Tuning a three-helix minibinder against FlgB

The target was the bacterial flagellar basal body rod protein FlgB: MDLINSRTRDIAAMALDGLYERQRAHSANIANAATPGFQRTDVVFEDQLQSIREGYDLKTEIKLQNSDPNLWKKNPKEALEALKRQDPAQLAFLNSDLGKDYKPVVADGFGPSVSTDGNNVVLEEEMLKAAKTGTQYTIVATLLGKSFKGLESVIKGQPS

The starting design was a 63-residue minibinder: MSAFEEFERIVDDVDDPDLRRARRRQLRDSEELARAASRGSRRERRRAFRRYLRAFLEGRRRR

The two are predicted to dock like this:
């Protein structure tokens, strides 16, 4: 199914879930644009994605340091300390599920000055945010749908 | 670089006509929605958003 690394697929799937929840929030805000006293909400998830991506980068760095034979020859004391660091905490980290606690968060959204009925939804702005979210969703969904049936797709891309 | 910038790079690097068509369609729909949001009556804005949301939900069903 998937010939590109599983990291990109996992991050894309988490992004897709966050974008879907965000679009639900925009839809609810738009539906309530005339509801007196309604307070808009947002969905926030990008900082979590960034932290998870940094965790994958750290896993890669740990694996590279522990497979570098030049470190063993050049500085064996440093290599031994790296191996000791590997044994309990590094191994647990390498085996951890970085997305385990990932959950897009519903937050109260700030808007411009409250309108006359106490509602902070600006319909134009919510529709523009929904359009941006939809564009991002389509990109990510298309990427996942094209993940890697992949050799045939590449081969077929030339004949026409 | 953000996750979405990375995704856009990957999509641009894969020369796939289905990806290009999907992206063009979504950009067109997003522009139509933005235009309605800026210049339409309240009724036109609601109609534009319902059409946009229907297309979005149909795309999600393929996930």
């Amino acid at each position: 199914m998937d010939l590109i690394n599983s990291r990109t697929r996992d991050i894309a799937a988490m992004a897709l879930d966050g974008l879907y929840e965000r679009q639900r929030a925009h839809s609810a805000n738009i539906a309530n644009a005339a509801t007196p006293g309604f307070q808009r909400t947002d969905v926030v998830f990008e900082d979590q994605l960034q932290s998870i991506r940094e965790g994958y980068d750290l896993k890669t760095e740990i694996k590279l340091q522990n497979s570098d034979p030049n470190l063993w020859k050049k500085n064996p004391k440093e290599a031994l300390e790296a191996l000791k660091r590997q044994d309990p905490a590094q191994l647990a980290f390498l085996n951890s599920d970085l997305g385990k606690d990932y959950k897009p968060v519903v937050a109260d959204g700030f808007g411009p000055s409250v309108s006359t009925d106490g509602n902070n939804v600006v319909l134009e702005e919510e529709m523009l945010k929904a359009a941006k979210t939809g564009t991002q969703y389509t990109i990510v969904a298309t990427l996942l749908g094209k993940s890697f049936k992949g050799l045939e797709s590449v081969i077929k891309g030339q004949p026409s | 670089m953000s996750a979405f910038e990375e995704f856009e790079r990957i999509v641009d690097d894969v020369d796939d006509p289905d990806l290009r068509r999907a992206r063009r369609r979504q950009l067109r729909d997003s522009e139509e929605l933005a235009r309605a949001a800026s210049r339409g009556s309240r009724r036109e804005r609601r109609r534009a958003f319902r059409r946009y949301l229907r297309a979005f939900l149909e795309g999600r069903r393929r996930r």

The site was largely helical. It included nonpolar FlgB residues such as A15, L19, I30, L123, M127 and V140, along with the charged R53, E124 and K146. Each candidate was made from the baseline, the best design up to that point, and compared with it. All structures and binding effects here came from calculation, not experiment.

The first candidate combined F7→R and Q26→D, and computed binding went down. Binder F7 had rested among FlgB's I11, A12, A15, V140 and L143, while binder Q26 hydrogen-bonded to target G134 and T138. The candidate had no reliable pose. Either a charge in the greasy patch or a shorter side chain at 26 could have been responsible.

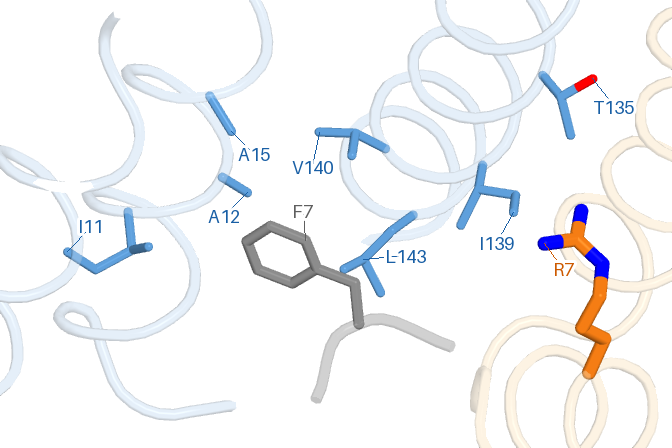
F7→R overlaid on the baseline pose near target I11, A15 and V140, with the old side chain gray, the new one orange and target residues blue. The close-ups each come from a single predicted structure, whose polar contacts are dashed; the text follows the consensus of the predictions, so the two can differ.

F7→Y with Y52→N was predicted to impair binding. Tyrosine added a hydroxyl at that same nonpolar patch, and asparagine removed a ring that had only grazed target residues such as A130 and A131. With the pose uncertain, the two effects could not be separated.

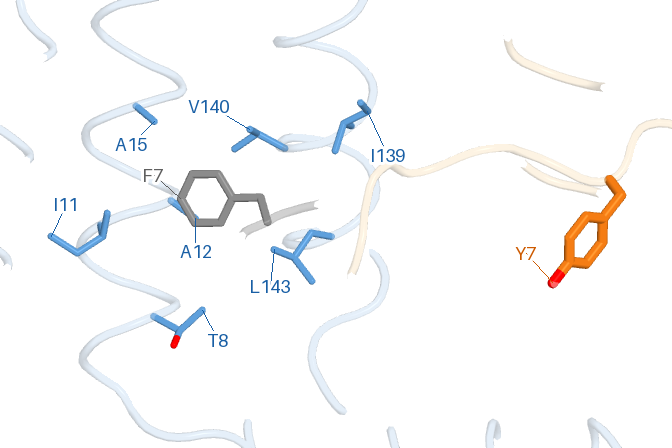
F7→Y overlaid on the baseline pose, with target I11, A15, V140 and L143.

A37→L, on the binder's second helix, was predicted to destabilize the complex. The alanine had lain against target E124 and M127. The model could not place this candidate with confidence, but leucine may simply have been too bulky for that close approach.

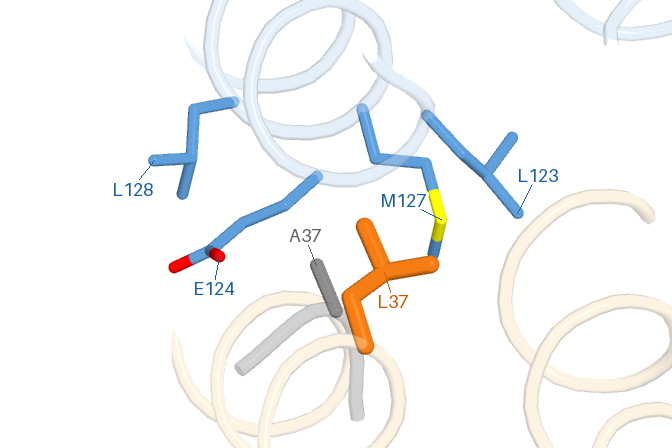
A37→L overlaid on the baseline pose beside target E124 and M127.

Computed binding fell with F4→A and R45→N. Binder F4 had reached across target A15, L19, F45, E46, Q136 and V140, and binder R45 had leaned on target L123 and M127. Both replacements offered less surface for packing, and no dependable pose emerged.

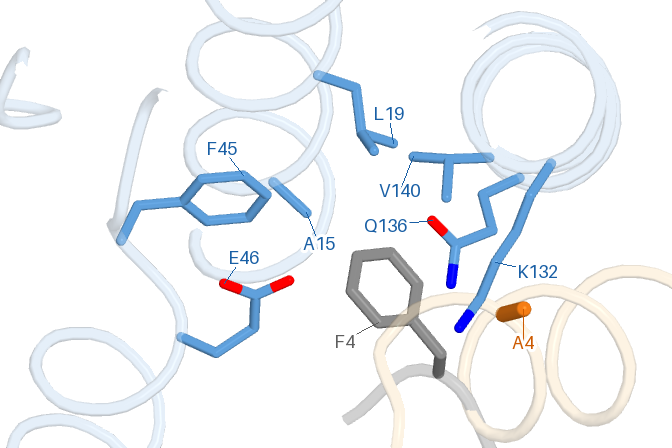
F4→A overlaid on the baseline pose, with target A15, L19, F45 and V140.

On its own, F49→N was predicted to diminish binding. The ring, on the binder's third helix, had covered target S27 and I30. A small polar amide probably could not replace that cover, though its own contacts were unresolved.

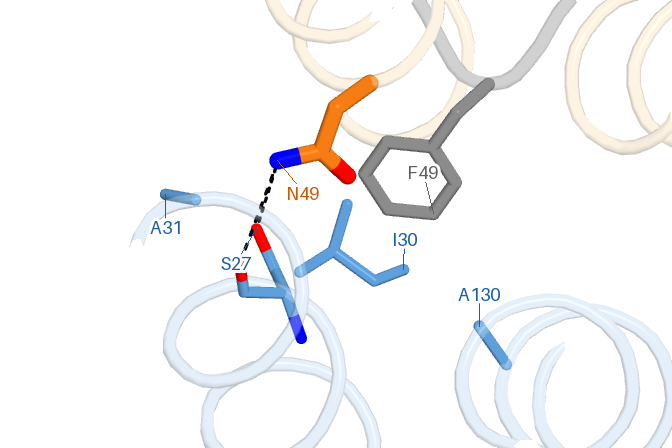
F49→N with target S27, I30 and A130.

Next came D16→N with A37→L, which was predicted to impair binding and left the pose uncertain. Binder D16, in a loop, had formed a salt bridge with target K146, which neutral asparagine could not do. Since the leucine had already been unfavorable alone, this said little about D16.

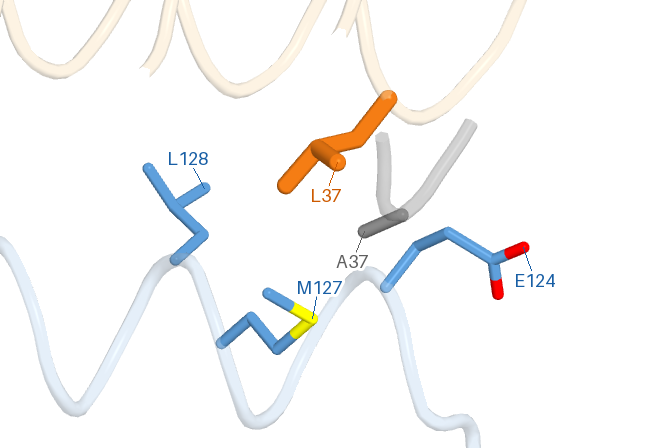
A37→L among target E124, M127 and L128.

D16→P changed that loop position alone, and computed binding went down, again without a trustworthy pose. Proline removed the charge that paired with target K146, but it also restricted the backbone, so either effect might have mattered.

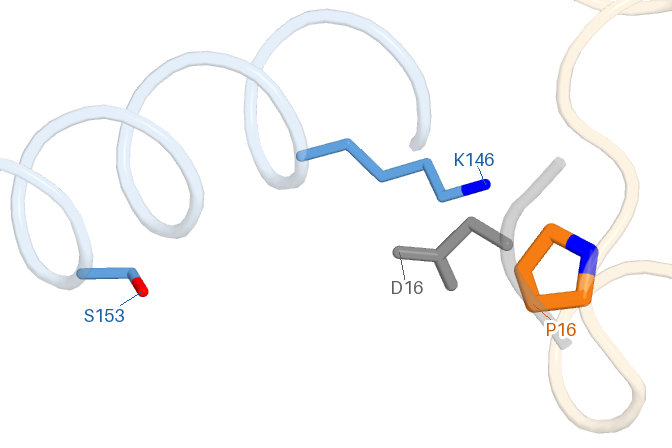
D16→P with target K146 and S153.

The charge reversal E8→K was predicted to destabilize the complex. Binder E8 had only lain against target I139, and the lysine could not be placed reliably. The contacts did not explain this result.

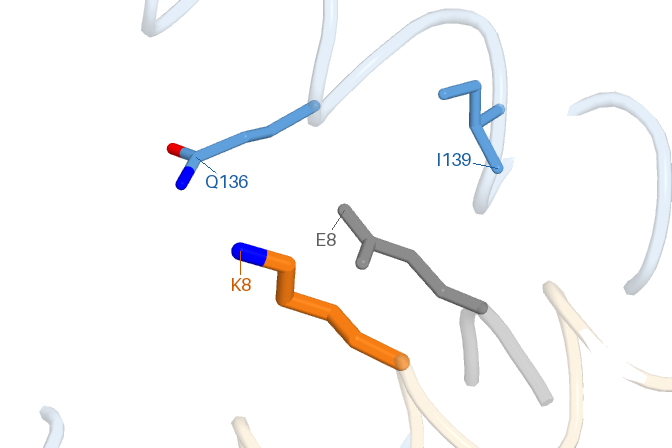
E8→K with target Q136 and I139.

Pairing E6→Q with F56→Y was predicted to diminish binding. Glutamine gave up binder E6's salt bridge to target R53, while tyrosine added a hydroxyl to a ring that had sat against target Q23, G134 and Y137. No firm pose was available to distinguish the two.

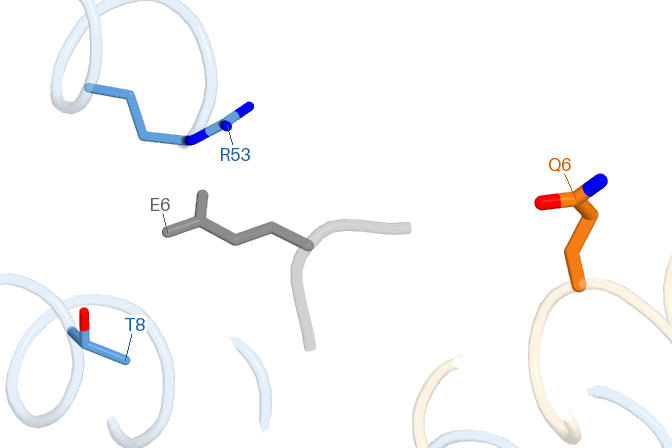
E6→Q overlaid on the baseline pose near target T8 and R53.

With A3→L and R63→A, computed binding dropped and the pose was unclear. Binder A3 had touched target R53, whereas the binder's terminal R63 had no lasting partner. Crowding at position 3 was plausible but was not tested separately.

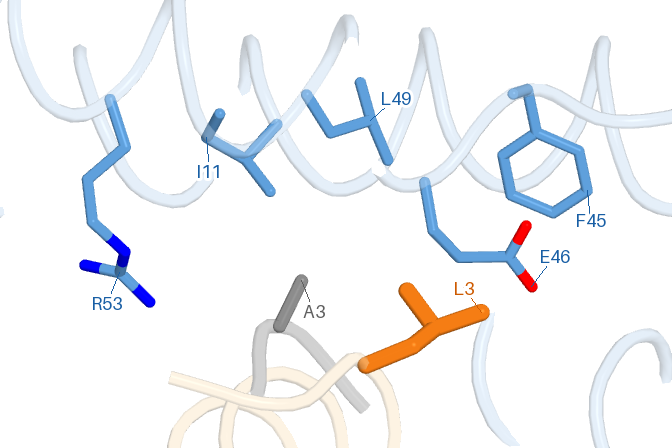
A3→L with target E46, L49 and R53.

F4→Y together with A37→L was predicted to impair binding. Tyrosine brought a hydroxyl into the mostly nonpolar surroundings of binder F4, including target L19 and V140. The pose was unreliable, and the leucine could have accounted for the loss by itself.

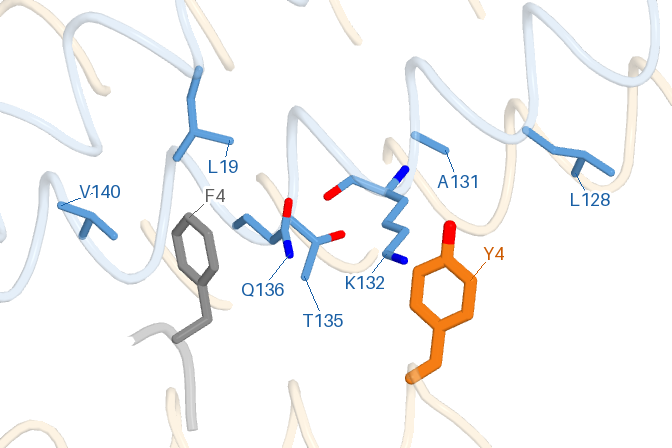
F4→Y overlaid on the baseline pose near target L19, Q136 and V140.

For S38→D, the prediction was a destabilized complex with no settled pose. Binder S38 had hydrogen-bonded to target E124. Aspartate replaced that donor with a negative charge, which the glutamate would probably repel.

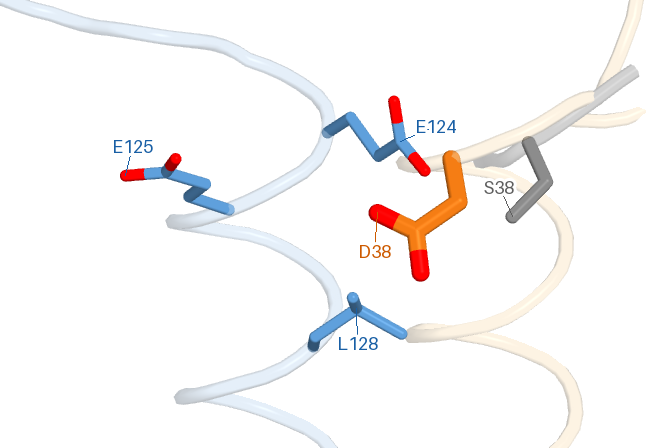
S38→D overlaid on the baseline pose beside target E124, E125 and L128.

E6→Y lowered computed binding. Its new contacts were uncertain, but tyrosine, like glutamine earlier, could not form a salt bridge with target R53. This single mutation gave more direct support for an acid there. The starting design remained the baseline.

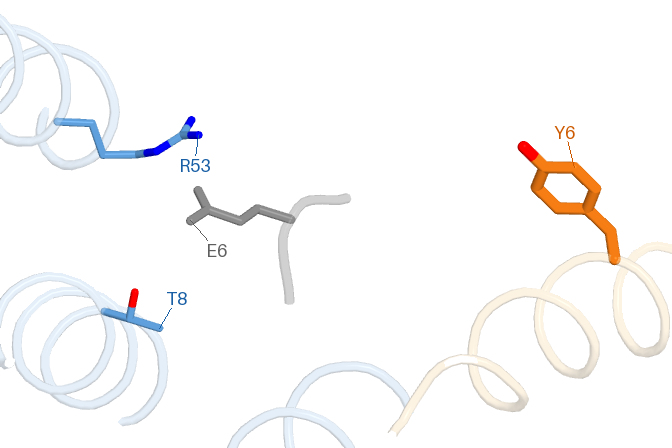
E6→Y overlaid on the baseline pose with target T8 and R53.

R46→I was predicted to boost binding greatly. Binder R46 had made no persistent contact with FlgB, but the isoleucine nestled against target L123. Nearby, binder R42 gained contact with target A33, including a hydrogen bond to its backbone. A branched hydrocarbon probably suited this nonpolar spot better than a flexible, charged chain. This candidate became the baseline.

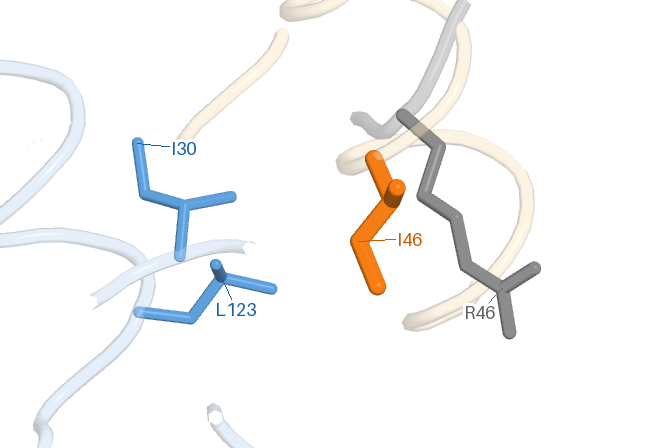
R46→I with target I30 and L123.

When Q26→T and L53→F were added, computed binding went up sharply. Binder Q26 had touched target T135 and T138, hydrogen-bonding to the latter. Threonine kept both contacts, moved the hydrogen bond to T135 and also reached target I139. Binder L53 had only brushed target Q23 and S27, whereas phenylalanine settled against both. Elsewhere, binder R42 traded target A33 for L123, and binder L19 lost touch with target K146. Closer packing at both mutated positions may have helped, but neither was tested alone. Both joined I46 in the new baseline.

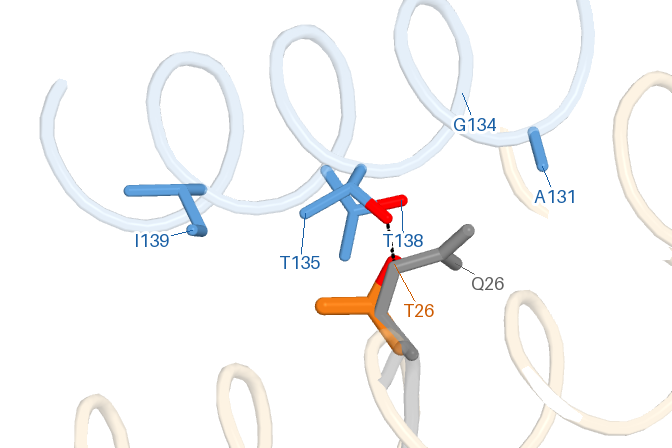
Q26→T with target T135, T138 and I139.

R45→A was predicted to destabilize the complex severely. The binder's arginine had spanned target L123 and M127, while alanine reached only M127. Distant contacts shifted too: binder A3, F4 and A22 lost target R53, V140 and T142, respectively. A few contacts formed, including a hydrogen bond from binder Y52 to the backbone of target A130. Arginine's long stem seemed to serve as packing surface, consistent with the earlier loss when asparagine was tried here. The baseline was kept.

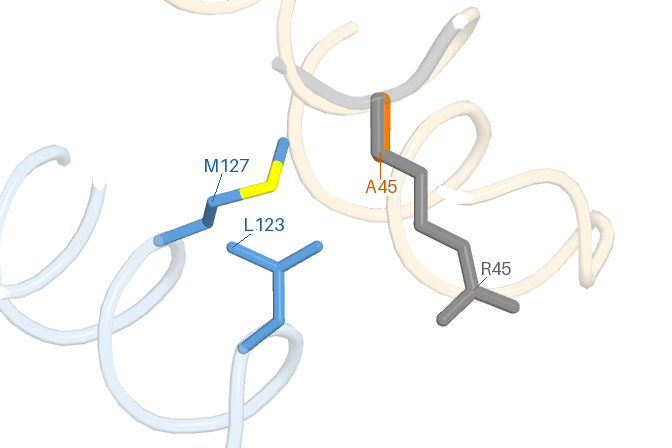
R45→A with target L123 and M127.

Combining A37→L with F49→Y was predicted to impair binding markedly. In the baseline, binder A37 still met target E124 and M127, and binder F49 sat among target S27, I30, M127 and A130. The candidate had no credible pose. A hydroxyl may have fitted poorly at 49, but the leucine's presence prevented a separate verdict.

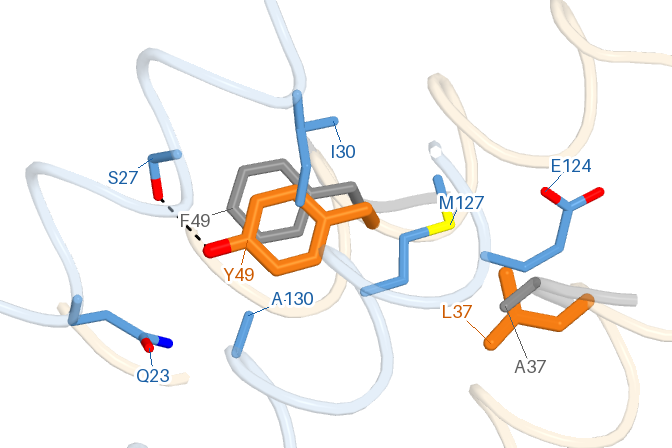
F49→Y and A37→L with target S27, I30, E124, M127 and A130.

The best design overall carried Q26→T, R46→I and L53→F. It had a confidently modelled interface and far better predicted binding than the start: MSAFEEFERIVDDVDDPDLRRARRRTLRDSEELARAASRGSRRERIRAFRRYFRAFLEGRRRR

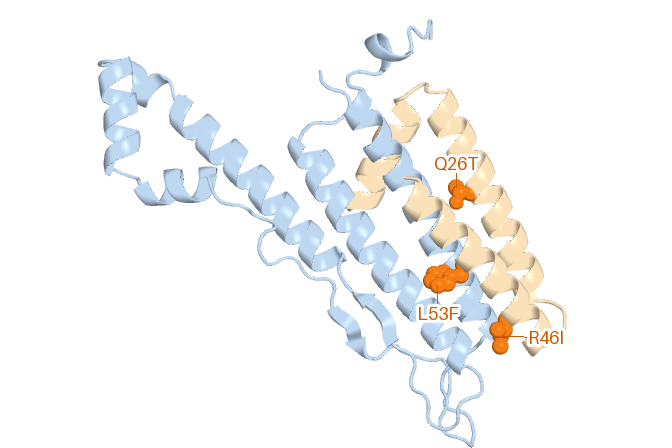
The final complex, with FlgB pale blue, the binder pale orange and the mutated side chains as orange spheres.

For FlgB, the predictions favored broad nonpolar packing from the binder's third helix: isoleucine at 46 against target I30 and L123, phenylalanine at 49 beside it, and a long side chain at 45 across target L123 and M127. They also favored, as a pair, threonine at 26 bonding to target T135 and phenylalanine at 53 over target Q23 and S27. Binder F4, F7 and F56 supplied further aromatic contacts, although these were only ever mutated alongside other positions.

Around that packing, the predictions favored acids at binder 6 and 16 facing target R53 and K146, a small residue at 37, and the original glutamate at 8. The changes they counted against were added bulk at 37, a negative charge at 38 next to target E124, a small polar residue at 49 and a shortened side chain at 45.